# Side-chain swaps in an antibody Fv designed against toxin Doc

Target, bacterial toxin Doc: MTEPRRLTSEEVRVAHERQLVRFGGPPGLRDENALESALARPVNRWRYEEADLASLAAAYAFGLARNHAFVDGNKRIAFVAMMLFLRLNGARFAPDQAQATAIILGLAAGEIDEAGLTRWIRDNWPA

Starting Fv, numbered sequentially along each chain: VH: EVQLVQSGAEVKKPGASVKVSCKASGYTFTNYIMHWVRQAPGQGLEWIGYINTRNGETTYRRKFQGRVTMTADTSTSTVYMELSSLRSEDTAVYYCAREIHNYFLSYIAYWGQGTLVTVSS VL: DVQVTQSPSSLSASVGDRVTITCRSSQSNYRLRLLRSLSWYLHKPGKAPQLLIYEAFIRASGVPDRFSGSGSGTDFTLTISSLQPEDFATYYCQQMGAYSATFGQGTKVEIK

Folding the sequences together gives this model.
Amino acid sequence: MTEPRRLTSEEVRVAHERQLVRFGGPPGLRDENALESALARPVNRWRYEEADLASLAAAYAFGLARNHAFVDGNKRIAFVAMMLFLRLNGARFAPDQAQATAIILGLAAGEIDEAGLTRWIRDNWPA
Amino acid sequence: EVQLVQSGAEVKKPGASVKVSCKASGYTFTNYIMHWVRQAPGQGLEWIGYINTRNGETTYRRKFQGRVTMTADTSTSTVYMELSSLRSEDTAVYYCAREIHNYFLSYIAYWGQGTLVTVSS
Amino acid sequence: DVQVTQSPSSLSASVGDRVTITCRSSQSNYRLRLLRSLSWYLHKPGKAPQLLIYEAFIRASGVPDRFSGSGSGTDFTLTISSLQPEDFATYYCQQMGAYSATFGQGTKVEIK
């Protein structure tokens, strides 16, 4: 497959702001280097490992959820970033809201690992 | 069942103000943003702005800034839109419309019945 | 503000026809366009608008499968695969961001 289109720091920060408008929470990017590190993870995976869109999307979500670059909303932006990446690259990924809620809660609780998230994306891949 | 019930039709003179109400029921009022949209005769739908019913924060389309004020009363689950300095071009049906938001994007899904505001001399 | 332009502004069609309506948005920051939600509405005189499609391609609950949405970025399409008598109405696209929502000017679908 050709190199997927990447998310930028600006796109993720704008998406994070939108999450706060709807769900609340204090604003702010706490650690810019943590954000850049999270965004580099899927780029490095593409370059040096075998990868598909699902594994790269999971890498975005997991990096953002774990690196805590924002003051608040890190798990929500993790989910949003994987959705943005998939939609940017032509996947019509549209899980139902109950599943989305469970994934966000699982990421927040540390109950879903990156491989598990990858499997979930593959299992819910659009027909 | 989500319901949005608006106040009745109004007739106003140019230069006056109008205040339209929208009473919400069937959901937790403070969980969802409320939009206002109008349609002038022979024209399309025009977005006016929204109010966040949780904290009262508003966002207005630039065209309406300075003339529109939206408020929310959580004790009655009612949103109000006041439009001042009325002109004949403000004659329209005004709708309140409730947003649904998922963890990714938002969209308007529920609409009030509309309130006709007529501005004539 | 984001501008949203529909095409055509009106069309005449017969029952059973395939109808295509397009929606184009302006956006100064190309990459931020994916953060805006694109929806399609049906509107008949005397009734409130009805949601058909959200997030460009997802049908709202209860909407028949003859309605479909496609497109990305700035160019979007609503397709009615086989027009039915109840489908004669005005259709609007809408683009929504965190701080804005913009409707297209509408497309009136009339009986031929």

All structures and binding outcomes below were computed, not measured.

(1) With heavy-chain N102H/F104N, predicted binding fell sharply, and the starting design remained the template. Phe104 had rested against target Val80, Met83, Leu84 and Arg87, whereas Asn104 reached only Val80. His102 kept little of the former contact with target Gln97. A small polar side chain probably covered the largely hydrophobic patch poorly, although the two swaps were not tested separately.

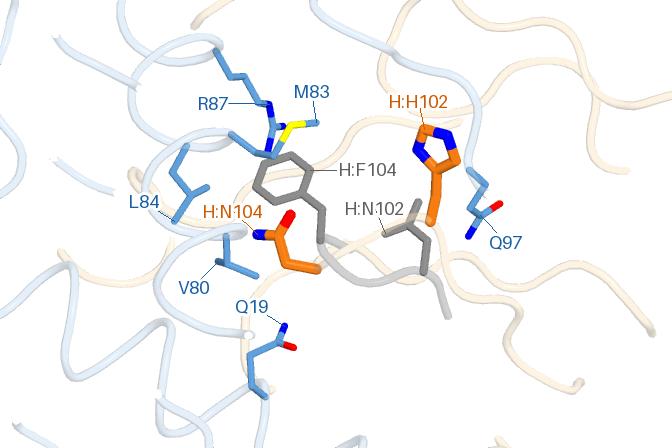
Heavy-chain N102H/F104N, with old side chains in gray, new ones in orange and target residues, including Val80, Met83, Leu84 and Gln97, in blue. Each close-up shows one of several predicted models, with close polar atoms joined by dashes; some don't hold up in repeat predictions, and the text doesn't count them.

(2) Light-chain Y30E/F57T was judged a loss for predicted binding. Tyr30 had lain against target Arg5 and hydrogen-bonded to it; Glu30 formed a salt bridge instead. Thr57 lost the contacts of Phe57 with target Arg87 and Arg92. Aromatic rings offer arginine a broad surface, and the new charge pair may not have made up for their removal.

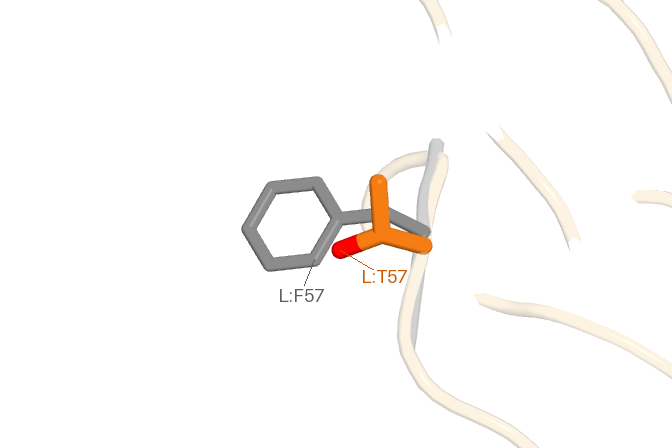
Light-chain F57T, with the old binder superposed on the new pose.

(3) The variant with light-chain E55T/I58Y was expected to bind far less avidly than the template. Thr55 gave up the salt bridge between Glu55 and target Arg87. Ile58 had met target Ala94, while the bulkier Tyr58 only grazed Arg87. Heavy-chain Tyr103 also lost contacts, suggesting that the disturbance spread beyond the edited loop.

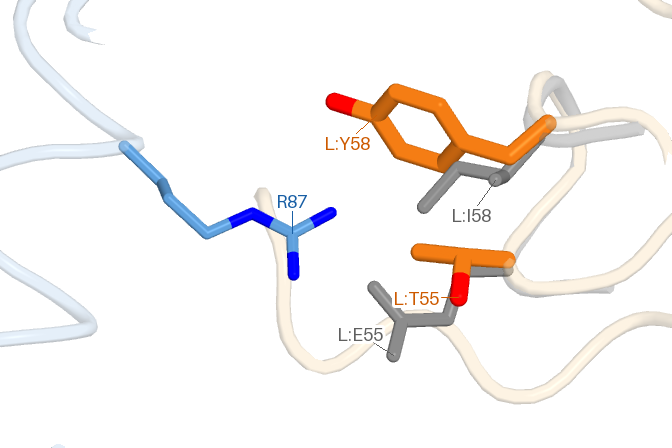
Light-chain E55T/I58Y near target Arg87, with the old binder superposed on the new pose.

(4) Heavy-chain H101I and light-chain Y30I were introduced together, and predicted affinity worsened. Ile101 contacted target Arg22 and Phe23 as histidine had, but Ile30, lacking both ring and hydroxyl, no longer engaged target Arg5. Heavy-chain Tyr103 also lost its backbone hydrogen bond to target Gln19. Either loss could have contributed.

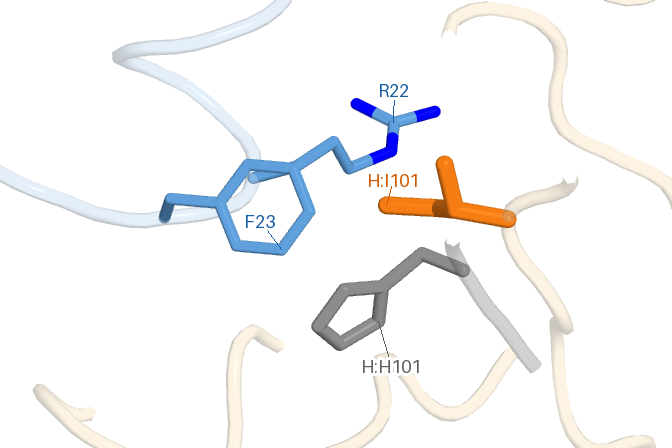
Heavy-chain H101I beside target Arg22 and Phe23.

(5) With heavy-chain Y103L/F104Y, modelled binding dropped steeply. Tyr103 had spanned target Phe23, Arg76, Phe79, Thr101 and Ile104, whereas Leu103 met only Phe79 and Ala100. Tyr104 retained target Val80 and Met83 but lost Leu84 and Arg87. Leucine may have been too small for its site, and the added hydroxyl at 104 may have suited the nonpolar surface poorly.

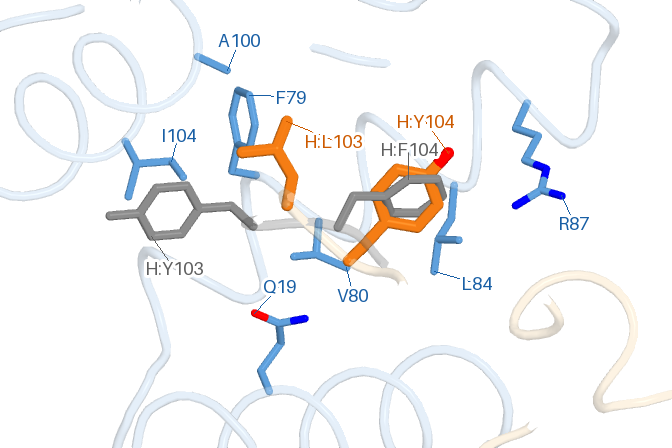
Heavy-chain Y103L/F104Y among target residues including Phe79, Val80, Leu84 and Ala100.

(6) Heavy-chain S106P with light-chain A56E counted as a gain for predicted binding, and this variant became the template. Ser106 had hydrogen-bonded to target Arg22, and Pro106 leaned against that residue instead. Light-chain position 56 made no lasting contact before or after. The backbone hydrogen bond to target Gln19 passed from heavy-chain Tyr103 to Phe104. Proline may have steadied a useful CDR-H3 shape, but its contribution was not isolated.

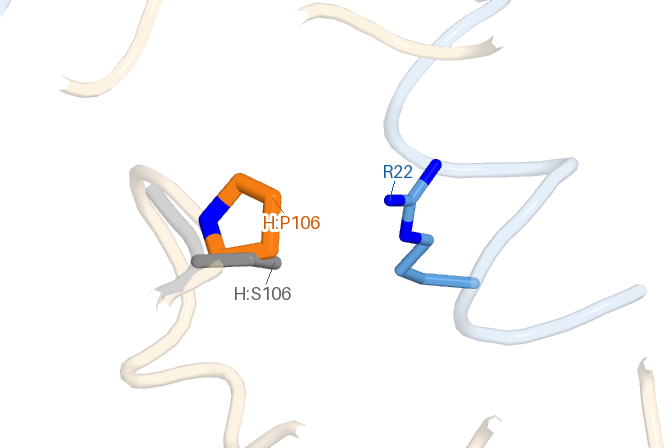
Heavy-chain S106P beside target Arg22.

(7) The variant with heavy-chain H101Y/P106Q was predicted to bind much less avidly than the template. Tyr101 kept target Arg22 but lost Phe23, and Gln106 left Arg22 to brush target Arg18. The backbone hydrogen bond from heavy-chain Phe104 to target Gln19 also disappeared, consistent with a loop unsettled by the larger ring, the loss of proline or both.

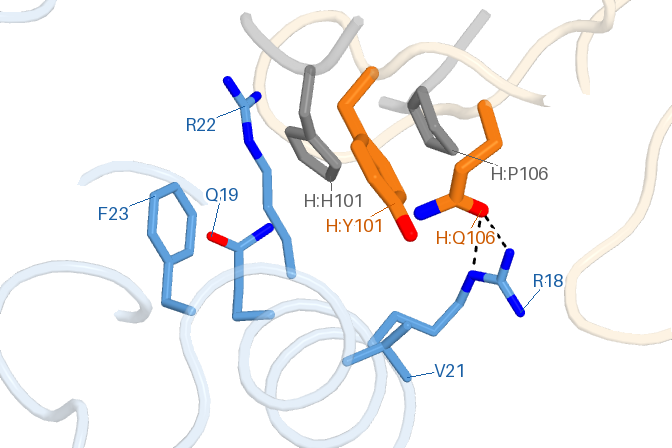
Heavy-chain H101Y/P106Q with target Arg18, Gln19, Val21, Arg22 and Phe23.

(8) Heavy-chain Y103Q was paired with light-chain I58W, and computed affinity declined. Gln103 retained target Phe79 and Ile104 and formed hydrogen bonds to Thr101 and, through its backbone, Gln97, but lost Phe23. Trp58 met target Ala94 as isoleucine had, while light-chain Glu55 and Phe57 lost target Arg87. The added hydrogen bonds apparently did not offset the missing tyrosine ring or the light-chain losses.

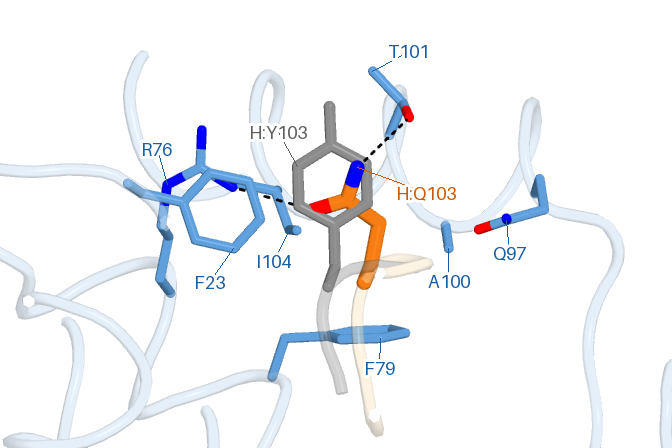
Heavy-chain Y103Q among target residues including Phe23, Phe79, Gln97, Thr101 and Ile104.

(9) With light-chain R31L/A98I, predicted binding stayed about level, and the template was kept. Arg31 had formed a salt bridge with target Glu11 and a hydrogen bond to the Arg6 backbone; Leu31 instead lay along target Glu10, Glu11 and Val14. Ile98 preserved the contacts of alanine and added target Val21. The extra packing plausibly balanced the lost polar interactions.

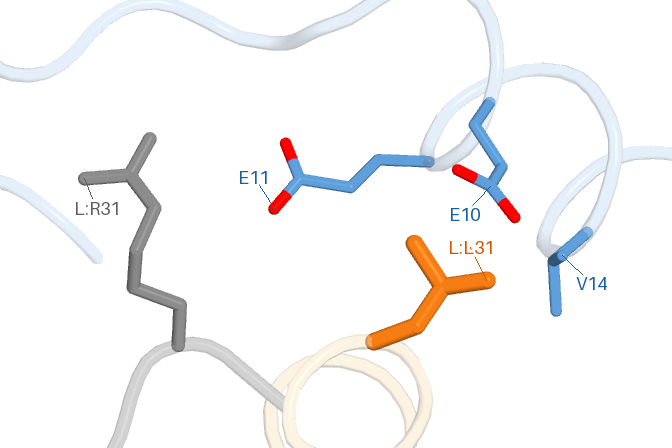
Light-chain R31L near target Glu10, Glu11 and Val14, with the old binder superposed on the new pose.

(10) Heavy-chain T53P/P106G was judged a large loss for modelled binding. Position 53 had no stable target contact with either side chain. Gly106 retained only a trace of the proline's contact with target Arg22, and light-chain Ala98 lost its backbone hydrogen bond to that arginine. Glycine may have loosened CDR-H3, although Pro53 could also have distorted CDR-H2.

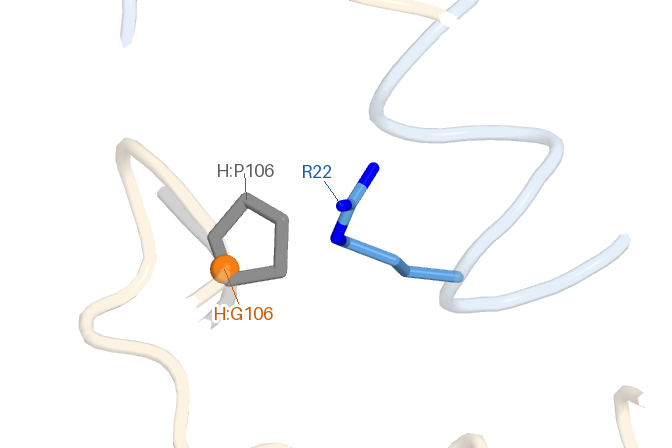
Heavy-chain P106G beside target Arg22.

(11) The variant with light-chain R31Q/I58M was expected to bind less avidly than the template. Met58 still met target Ala94, but Gln31 kept none of the arginine's contacts with target Arg6, Glu11 and Leu88. Neighboring light-chain Tyr30 also released target Arg5. Unlike leucine in variant 9, glutamine supplied no packing in exchange for the salt bridge, which may explain the difference.

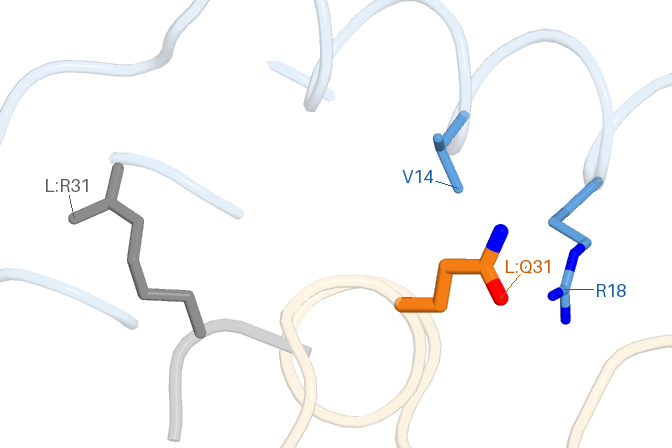
Light-chain R31Q near target Val14 and Arg18, with the old binder superposed on the new pose.

(12) Heavy-chain E57K was combined with light-chain G97D; predicted affinity improved, and both swaps entered the template. Lys57 hydrogen-bonded to the backbone of target Val21, where glutamate had made no lasting contact. Gly97 had skimmed target Arg22, and Asp97 lightly touched Arg18. Heavy-chain Tyr32, Ile33 and Asn52 gained contacts with target Gln97, Phe23 and Arg22, respectively. These additions, or an acidic group near the target's arginines, may have accounted for the gain.

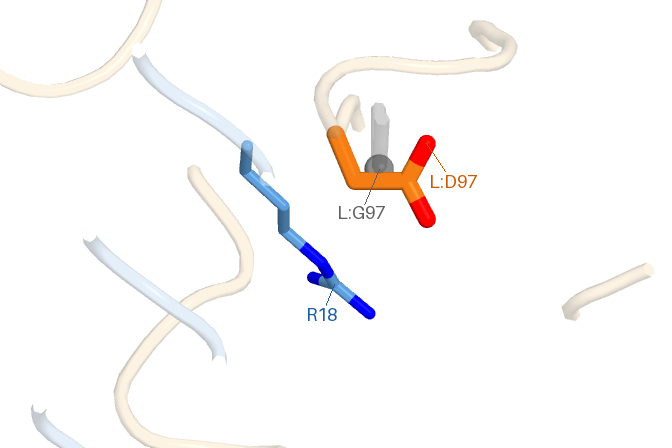
Light-chain G97D beside target Arg18.

(13) With light-chain D97G/A98L, computed binding fell sharply. The restored Gly97 made a backbone hydrogen bond to target Arg18 but carried no charge. Ala98 had nestled against target Arg18, Val21 and Arg22, whereas Leu98 contacted Val14 instead. Because isoleucine had been tolerated at 98, size alone was an unlikely cause; the shifted contacts or the missing aspartate seemed more plausible.

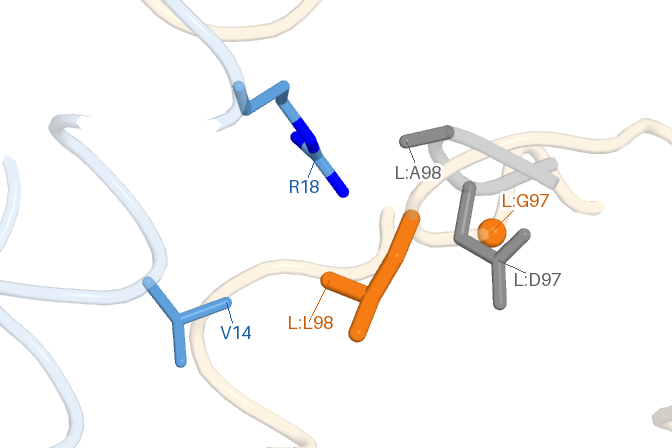
Light-chain D97G/A98L near target Val14 and Arg18, with the old binder superposed on the new pose.

(14) Heavy-chain Y103L/F104Y, repeated on the current template, amounted to a large loss for predicted binding. Tyr103 had by now contacted target Phe79, Met83, Pro95, Gln97 and Ala100 and hydrogen-bonded to the Pro95 backbone. Leu103 reached only target Phe79 and Thr101, and Tyr104 traded target Arg87 for Phe79. Heavy-chain Asn102 also lost its hydrogen bonds to target Gln97. The same result on two templates suggested a persistent preference for the original aromatic pair.

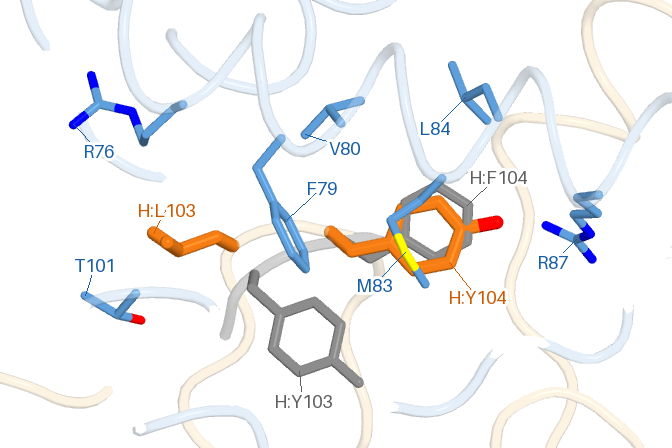
Heavy-chain Y103L/F104Y among target residues including Phe79, Val80, Met83, Arg87 and Thr101.

(15) The variant with heavy-chain I100G and light-chain R36S was predicted to bind more avidly than the template and replaced it. Neither residue at heavy-chain 100 held a target contact, and Ser36 kept the backbone hydrogen bond to target Arg87, so the swapped residues' contacts did not explain the gain. Elsewhere, heavy-chain Leu105 met target Arg87, and light-chain Tyr30 met target Arg5 and Leu88. Removing bulk, or a positive charge near Arg87, may have let the loops settle closer.

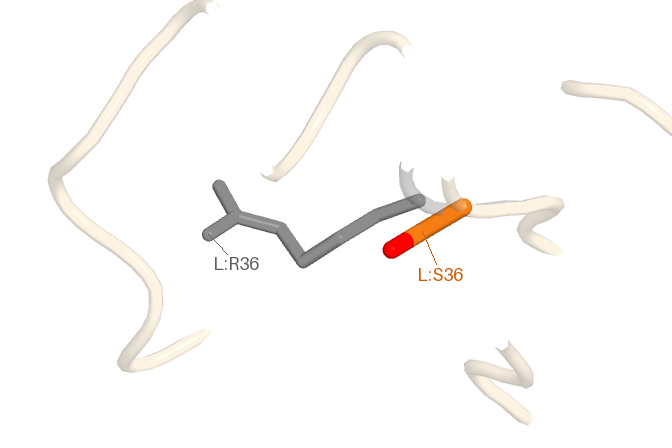
The site of light-chain R36S.

(16) Light-chain F57Q/A98Y was introduced, and modelled affinity worsened. Gln57 contacted target Arg92 as phenylalanine had, and Tyr98 kept target Arg18 and Arg22 while adding a hydrogen bond to Gln19. Light-chain Glu55 and Glu56 gained salt bridges. However, light-chain Asp97 lost the salt bridge it had made with target Arg18 in the template, and heavy-chain Ile33 lost target Phe23. These losses may have outweighed the additions, though the contacts gave no clear answer.

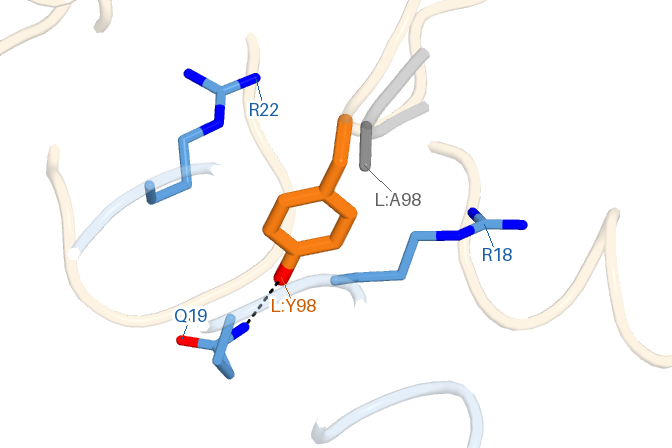
Light-chain A98Y with target Arg18, Gln19 and Arg22.

(17) With heavy-chain I33T/Y103S, predicted binding went down, and the template was kept. Thr33 lost the contacts of isoleucine with target Arg22 and Phe23. Ser103 retained only target Phe79 from the tyrosine's broad footprint and made no hydrogen bond to Pro95. Both swaps introduced smaller, polar side chains that probably left hydrophobic surface uncovered.

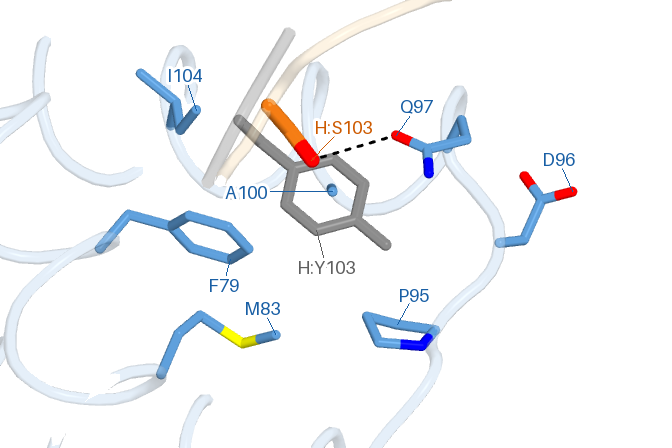
Heavy-chain Y103S among target residues including Phe79, Met83, Pro95, Gln97 and Ala100.

The best design was variant 15, which carried heavy-chain E57K/I100G/S106P and light-chain R36S/A56E/G97D. It was predicted to bind far better than the starting Fv, and its interface was modelled with confidence.

Final sequence: VH: EVQLVQSGAEVKKPGASVKVSCKASGYTFTNYIMHWVRQAPGQGLEWIGYINTRNGKTTYRRKFQGRVTMTADTSTSTVYMELSSLRSEDTAVYYCAREGHNYFLPYIAYWGQGTLVTVSS VL: DVQVTQSPSSLSASVGDRVTITCRSSQSNYRLRLLSSLSWYLHKPGKAPQLLIYEEFIRASGVPDRFSGSGSGTDFTLTISSLQPEDFATYYCQQMDAYSATFGQGTKVEIK

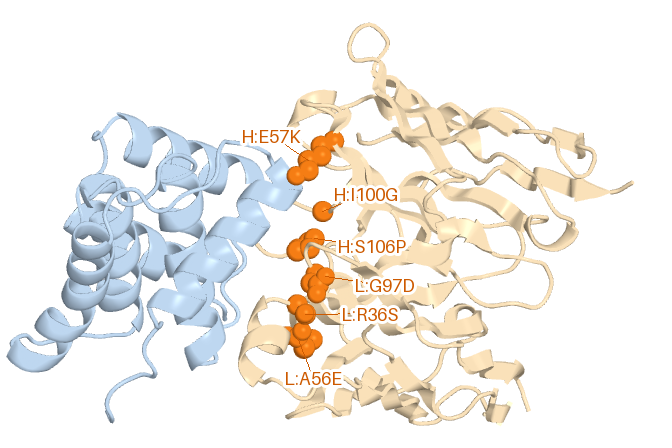
The final complex, with the target in pale blue, the binder in pale orange and side chains that differ from the start as orange spheres.

Because swaps were always paired, preferences at single positions remained inferences. The predictions favored an aromatic center in CDR-H3: heavy-chain Tyr103 across target Phe79, Met83, Pro95 and Ala100, and heavy-chain Phe104 on target Val80, Met83, Leu84 and Arg87. Beside them, heavy-chain Asn102 supplied hydrogen bonds to target Gln97. Target Arg22 was best met by nonpolar heavy-chain Ile33 and Pro106 together with acidic Glu99.

On the light chain, the predictions favored acidic groups facing target arginines, with Asp97 at Arg18 and Glu55 or Glu56 at Arg87. They also favored aromatic Tyr30 and Phe57 against target Arg5 and Arg92, while the unvaried light-chain Leu34 and Leu35 covered the surface around target Val14, Leu84 and Leu88. Light-chain position 31 accepted arginine or leucine near target Glu11, and position 98 accepted alanine or isoleucine. Small residues at heavy-chain 100 and light-chain 36, and lysine at heavy-chain 57, accompanied gains. The predictions argued against replacing the central aromatic pair, heavy-chain Pro106 or light-chain Ile58, and against giving up broad hydrophobic contact for a smaller polar side chain, even one that formed new hydrogen bonds.